Designing a minibinder against the alpha subunit of bacterial RNA polymerase

How does a small protein hold on to a surface rich in arginine and lysine? These side chains are long, flexible and comfortable in water, so a binder must offer something worth the water and freedom they give up. That is the problem at our site on the alpha subunit of bacterial DNA-directed RNA polymerase.

Here is the target: MDEEAIRIRKLLRMTVDELELSVRSHNCLMAANIKTIGDLVRRDEQEMLKFRNFGRKSLSELSKILEEKGIHFGMDVDSYLRKGDD

And here is the starting design, an 88-residue minibinder: MDATERAFRANKRRGKVYKKLSPERQRALRAAFRKSRADAAALRRLAEAGGDENEIIQLQADAYDERNEAVDGIFDKDEIEEFYRHGQ

Backbone model:
Amino acid sequence: MDEEAIRIRKLLRMTVDELELSVRSHNCLMAANIKTIGDLVRRDEQEMLKFRNFGRKSLSELSKILEEKGIHFGMDVDSYLRKGDD
Amino acid sequence: MDATERAFRANKRRGKVYKKLSPERQRALRAAFRKSRADAAALRRLAEAGGDENEIIQLQADAYDERNEAVDGIFDKDEIEEFYRHGQ
Repeated sequence: MDEEAIRIRKLLRMTVDELELSVRSHNCLMAANIKTIGDLVRRDEQEMLKFRNFGRKSLSELSKILEEKGIHFGMDVDSYLRKGDD
Repeated sequence: MDATERAFRANKRRGKVYKKLSPERQRALRAAFRKSRADAAALRRLAEAGGDENEIIQLQADAYDERNEAVDGIFDKDEIEEFYRHGQ
């Protein structure tokens, strides 16, 4: 019963719309069919650079937004979501 | 009218924003996108020639940063949103 893990699990289930992204970043995620914050952070930064129109500045901005919420790229999202079944 | 300008004018959202730009800013926007396409073509040729995948990914990201920075320097906030607006 880790309150931080519960908070992260809820956050990972939210849509990327909750991140208040720039129009350019939002369009890139939609084109890649990334809908939830969990879908986003399960990817590592190298994977993100493969997307069209997505540069290192966009990645840095997104990473800062995630860090402010206590999450980061490359997370084991499934471990949070499976434990949330408890 | 070159191919880049024709493409901007044909796009419903981008054409509307593009037409409002000064001639100087229109030239800058076209140059940025022409360079972006040239960079992409060069990186594609490098990949086909067996270039290092990780290096190509980094160079591609650099090229997108350059294009996006140029666009950000041309448009104000409202124009950026209209230029990139999806499905509208």

Every structure and every change in binding we discuss is computed, and none is measured. The binder meets the target mainly through its fourth helix, with help from its fifth. Each round mutates the best design so far and is compared with it.

We begin with the binder's Val71 to Asp and Tyr84 to Asp. Val71 grazes target Arg24, while Tyr84 packs against target Val23 and Arg24 and makes a backbone hydrogen bond to Asn27. This form is predicted to grip less tightly, and we keep the starting design. No reliable bound arrangement emerges. Losing the ring's broad surface is a plausible cause, though the two mutations cannot be separated.

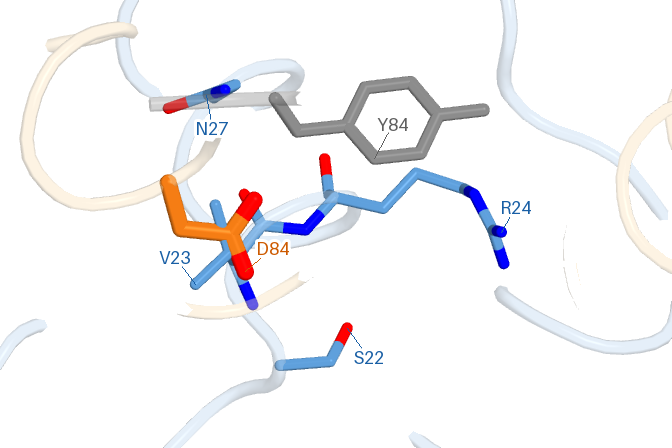
Tyr84 to Asp, laid onto the earlier design's pose near target Val23, Arg24 and Asn27, with the old side chain gray, the new one orange and target residues blue. These views use one predicted model apiece and draw its polar contacts as dashes; the text counts only contacts that most of the models share.

Round two makes Ala63 to Val and Asn68 to Asp. Ala63 has no lasting contact, and Asn68 rests against target Arg24. Predicted affinity rises sharply, and both mutations go forward. Val63 stays out of contact, but Asp68 keeps the packing and adds a salt bridge to Arg24. Binder Asp65 and Asp72 also gain salt bridges, to target Arg56 and Lys57 respectively. The likeliest explanation is a similar shape now carrying a complementary charge, although Val63 may contribute.

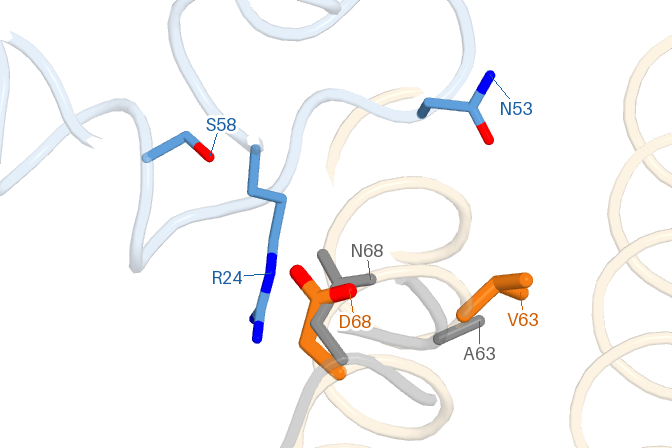
Asn68 to Asp and Ala63 to Val, with target Arg24, Asn53 and Ser58.

Next come Tyr64 to Asn and Gly87 to Leu. Tyr64 lies against the target loop of Arg52, Asn53 and Phe54, hydrogen bonding to its backbone, while Gly87 has no steady partner. The variant performs worse in the prediction and is dropped. Asn64 finds backbone hydrogen bonds but no longer packs on Arg52, and Leu87 only brushes target Asn27. Binder Glu53 also loses a salt bridge to target Lys50. Perhaps a small amide cannot replace the ring's coverage.

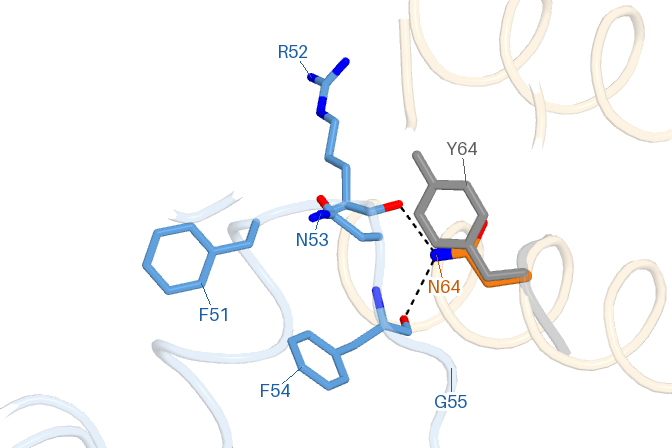
Tyr64 to Asn beside target Arg52, Asn53 and Phe54.

Round four brings Gln58 to Leu and Glu81 to Arg. Gln58 hydrogen bonds to target Arg56, and Glu81 packs against target Val23. Introducing them greatly decreases predicted affinity, so neither stays. Both new side chains hardly reach those partners, and binder Asp65 loses its salt bridge to Arg56. An arginine may also be unwelcome near so positive a surface.

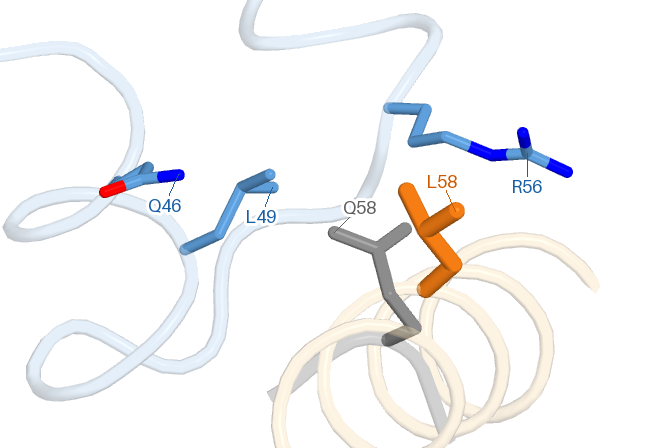
Gln58 to Leu, with target Gln46, Leu49 and Arg56.

Now take Asp72 to Val and Glu81 to His. Asp72 forms salt bridges with target Arg24 and Lys57, and Glu81 leans on Val23. The modelled grip is far weaker, and we discard the pair. The complex cannot be placed with confidence, plausibly because two acids facing a basic site are gone.

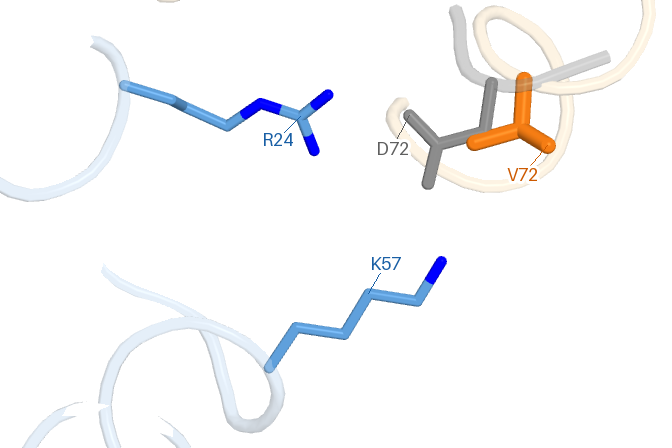
Asp72 to Val, laid onto the earlier design's pose near target Arg24 and Lys57.

Round six pairs Arg14 to Leu with Gln58 to Leu. Arg14 has no steady target contact, and Gln58 bonds to target Arg56. Computed affinity falls steeply, so the best design so far stands. Leu58 keeps a backbone hydrogen bond to Arg56 but loses the side-chain one, and the Asp65 salt bridge disappears again. Leu14 touches nothing on the target, so any harm from it would be indirect.

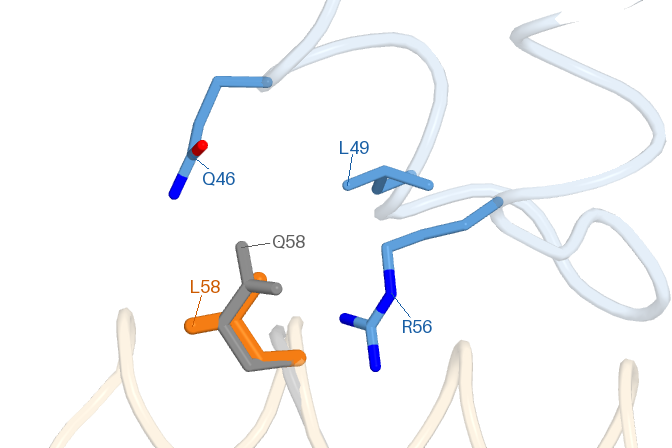
Gln58 to Leu near target Leu49 and Arg56.

Round seven combines Gln58 to Leu with His86 to Trp. Gln58 still bonds to target Arg56, and His86, in the binder's tail, skims target Asn27. This variant is predicted to perform better, and we adopt both mutations. Leu58 packs against Arg56, while Trp86 spreads over target Asn27, Met30 and Ala31. Since Leu58 also appears in two much poorer variants, the large indole covering nonpolar surface is the likelier source of the gain.

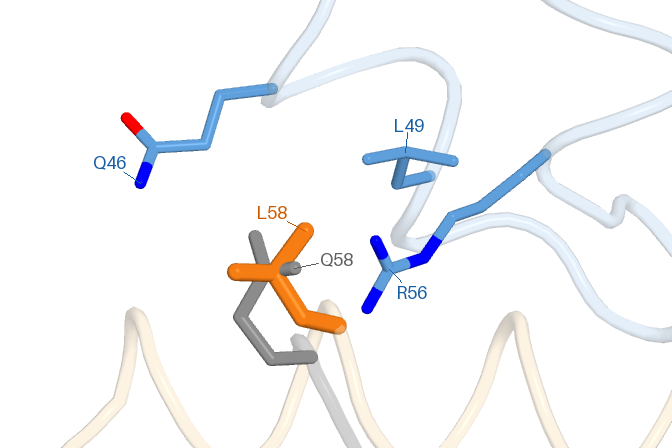
Gln58 to Leu, shown with target Gln46, Leu49 and Arg56.

Then we have Ala61 to Lys, Asp65 to Met, Glu81 to Gly and Tyr84 to Leu. Ala61 sits against target Gly55. Asp65 packs on Gly55 and Arg56 and hydrogen bonds to the backbone of Arg56 and Lys57. Glu81 and Tyr84 share target Val23, with Tyr84 also reaching Arg24 and Asn27. Together the mutations sharply decrease predicted affinity and are rejected. No dependable complex forms, and with so much disturbed we cannot single out a cause.

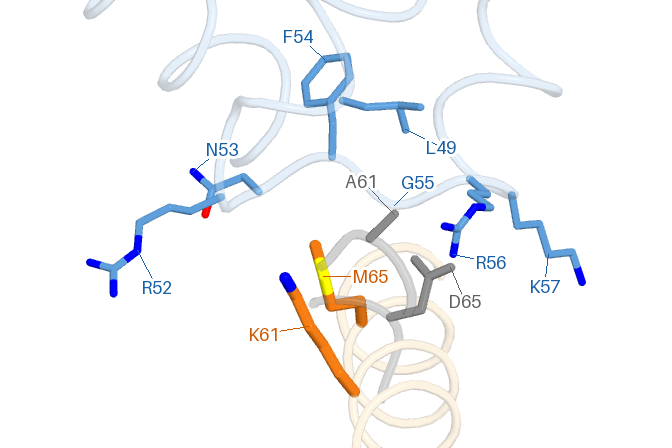
Asp65 to Met and Ala61 to Lys, with target Gly55, Arg56 and Lys57.

Round nine makes Phe33 to Tyr and Trp86 to Tyr. Phe33 is out of contact, and Trp86 covers target Asn27, Met30 and Ala31. This form is expected to grip far less tightly and is set aside. Yet Tyr86 reaches the same residues, so the contacts do not explain the drop. The smaller ring may cover them less well, or Tyr33 may disturb the binder's fold.

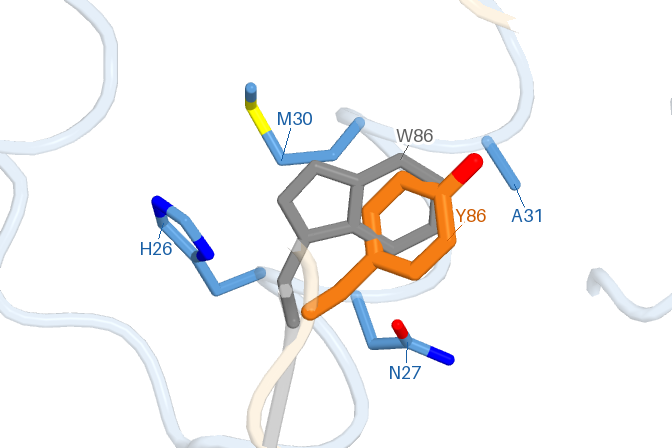
Trp86 to Tyr beside target Asn27, Met30 and Ala31.

Consider Leu58 to Lys with Asp65 to Tyr. Leu58 packs on target Arg56, and Asp65 bonds to the backbone there and at Lys57. Predicted affinity plunges, and we keep neither. The binder finds no convincing placement. A carboxylate suits backbone NH groups in a way that a bulky ring probably cannot, and Lys58 could repel Arg56.

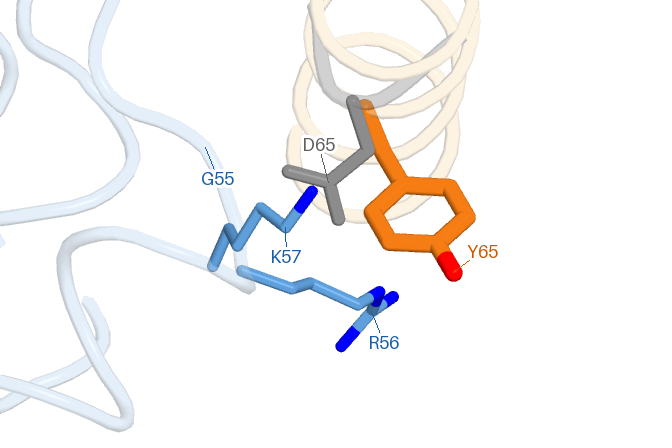
Asp65 to Tyr, with target Gly55, Arg56 and Lys57.

Round eleven tries Arg67 to Glu and Asp72 to Met. Arg67 hydrogen bonds to target Asn53, and Asp72 pairs with target Arg24. The variant performs far worse in the model and is dropped. As when valine replaced Asp72, the bound arrangement is uncertain. That points toward the lost salt bridge, though a second mutation is present both times.

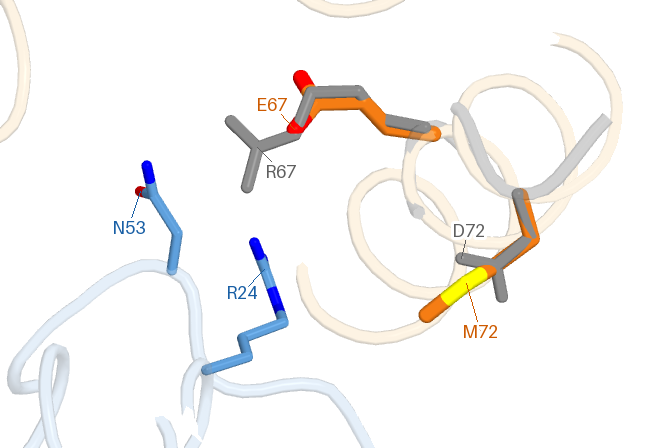
Asp72 to Met and Arg67 to Glu, with target Arg24 and Asn53.

Next are Arg37 to Glu, in the binder's third helix, and Phe75 to Leu, in a loop. Neither original residue has a lasting target contact. Introducing the pair increases predicted affinity, and both are carried forward. The new residues make no steady contact either, so the interface offers no explanation. A less positive binder or a subtle change in its fold might be responsible.

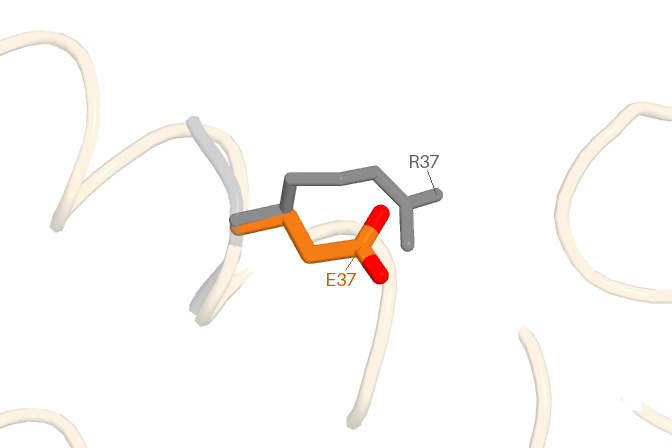
Arg37 to Glu, with no target residue close enough to draw.

Round thirteen makes Arg44 to Gln and Ile80 to Trp. Arg44 is out of contact, and Ile80 lightly touches target Val23 and Arg24. The predicted grip is much looser, so we discard both. Trp80 packs on Arg24, but binder Asp72 loses its salt bridge there, Tyr84 leaves Val23, and binder Arg67 ends up near the like charge of Arg24. The indole seems to crowd out more useful interactions.

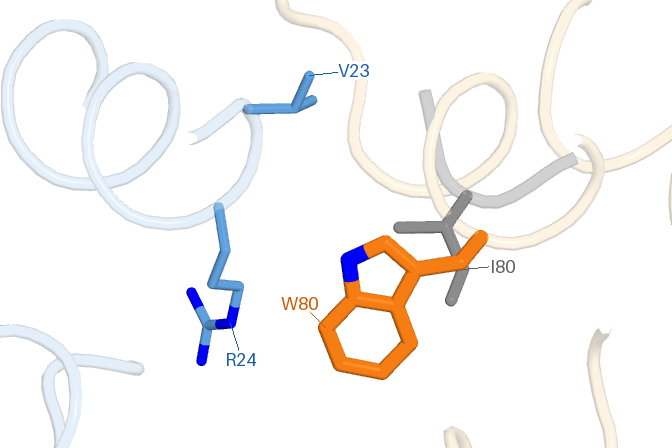
Ile80 to Trp beside target Val23 and Arg24.

We turn to Gly51 to Ala and Arg85 to Lys. Gly51 has no steady partner, and Arg85 grazes target Val23 and Asn27. Computed affinity stays about level, and the best design so far remains. Contacts at both positions are unchanged, as we might expect of mild substitutions at the margins.

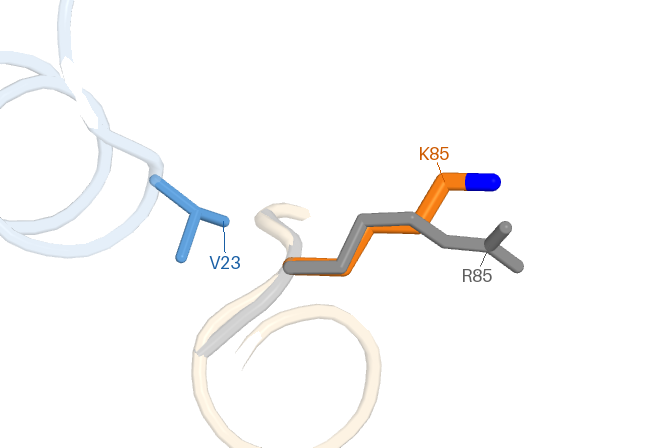
Arg85 to Lys near target Val23.

Round fifteen brings Asn11 to Asp and Glu69 to Asp, at positions now without steady target contact. The variant is predicted to perform on par with the best design so far and is not adopted. Asp69 does gain a salt bridge to target Lys57. Perhaps that pairing barely repays the water it displaces.

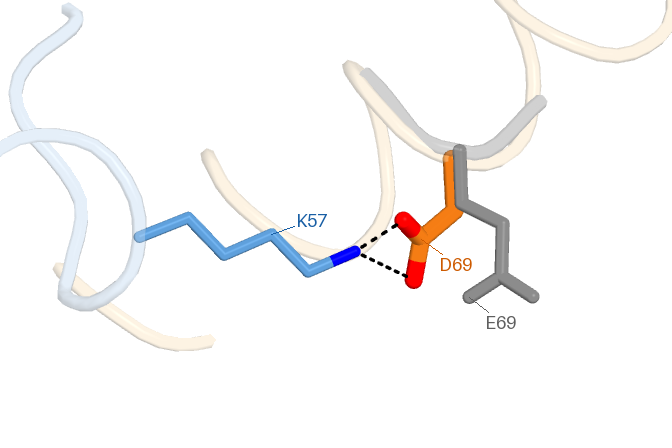
Glu69 to Asp, with target Lys57.

Now we have Leu58 to Phe and Gln60 to Asn. Leu58 rests on target Arg56, and Gln60 brushes target Leu49, Lys50 and Phe51. These mutations decrease predicted affinity and are left behind. Both replacements keep the same partners, so the contacts leave the loss unexplained. Asparagine's poorer fit to helices is one possibility.

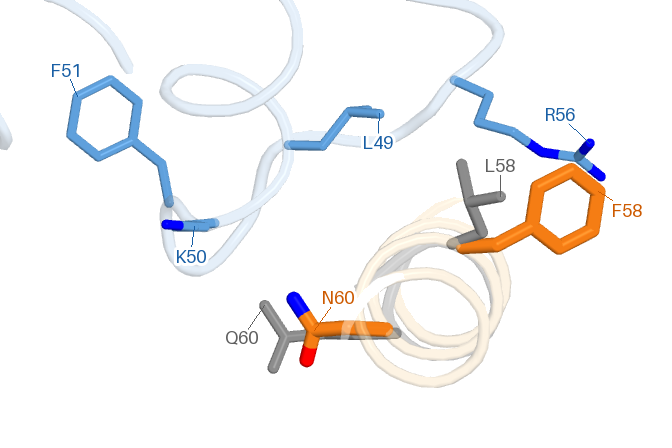
Gln60 to Asn and Leu58 to Phe, with target Leu49, Lys50, Phe51 and Arg56.

Round seventeen makes Leu58 to Tyr and Arg85 to Glu. Again Leu58 packs on target Arg56, and Arg85 skims Val23 and Asn27. This form is modelled to grip about as tightly, so we stay where we are. Tyr58 adds packing on target Leu49, and Glu85 remains peripheral. Apparently a ring can fit at position 58, though the extra contact brings no evident gain.

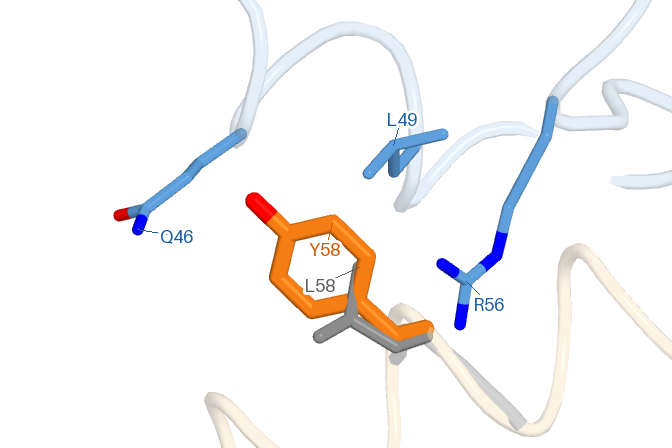
Leu58 to Tyr, with target Gln46, Leu49 and Arg56.

Round eighteen combines Ala40 to Leu, Arg44 to Asp, Gln60 to Lys and Asp78 to Ala. Of these, only Gln60 touches the target, lightly, at Leu49, Lys50 and Phe51. Predicted affinity rises, and all four are kept. Leu40 just reaches target Arg52, Lys60 has no steady contact, and binder Tyr64 regains a hydrogen bond to the backbone of target Asn53. Better seating against that loop is plausible, but no single mutation can take the credit.

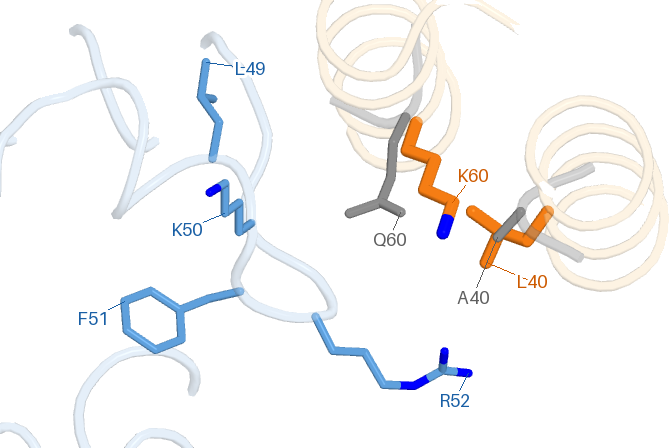
Gln60 to Lys and Ala40 to Leu, with target Leu49, Lys50, Phe51 and Arg52.

That variant is the best overall, with a confidently modelled interface and predicted binding far stronger than at the start. Here is its sequence: MDATERAFRANKRRGKVYKKLSPERQRALRAAFRKSEADLAALDRLAEAGGDENEIILLKADVYDERDEAVDGILDKAEIEEFYRWGQ

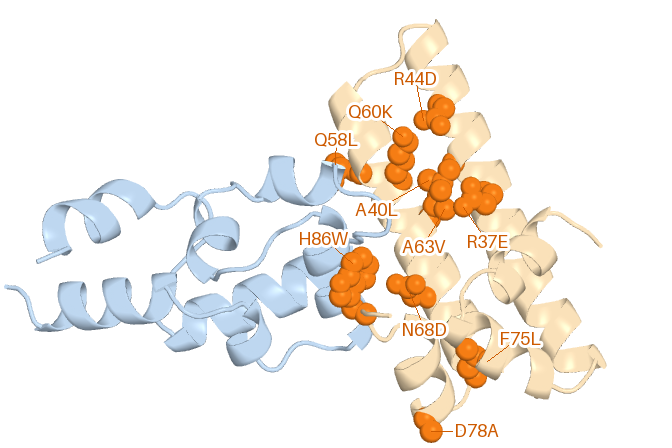
The final complex, with the target pale blue, the binder pale orange and side chains that differ from the start as orange spheres.

So what does this target want? The predictions favor short acidic side chains along the binder's fourth helix: Asp68 and Asp72 at target Arg24, Asp62 at Arg56, and Asp65 against the backbone of Arg56 and Lys57. They favor broad rings over its surface, with binder Tyr64 on the loop from Arg52 to Phe54, Tyr84 on Val23 and Arg24, and Trp86 on Met30 and Ala31. Binder Ile57 and Leu58 supply nonpolar packing, Ala61 fits against target Gly55, and Glu81 rests on Val23.

The predictions argue against removing the acids at binder positions 65, 72 and 81, shrinking those rings, adding bulk at position 80, or placing new positive charge at positions 58, 61 and 81. Because the mutations always come in groups, these preferences remain inferences, and an added contact does not by itself promise tighter predicted binding.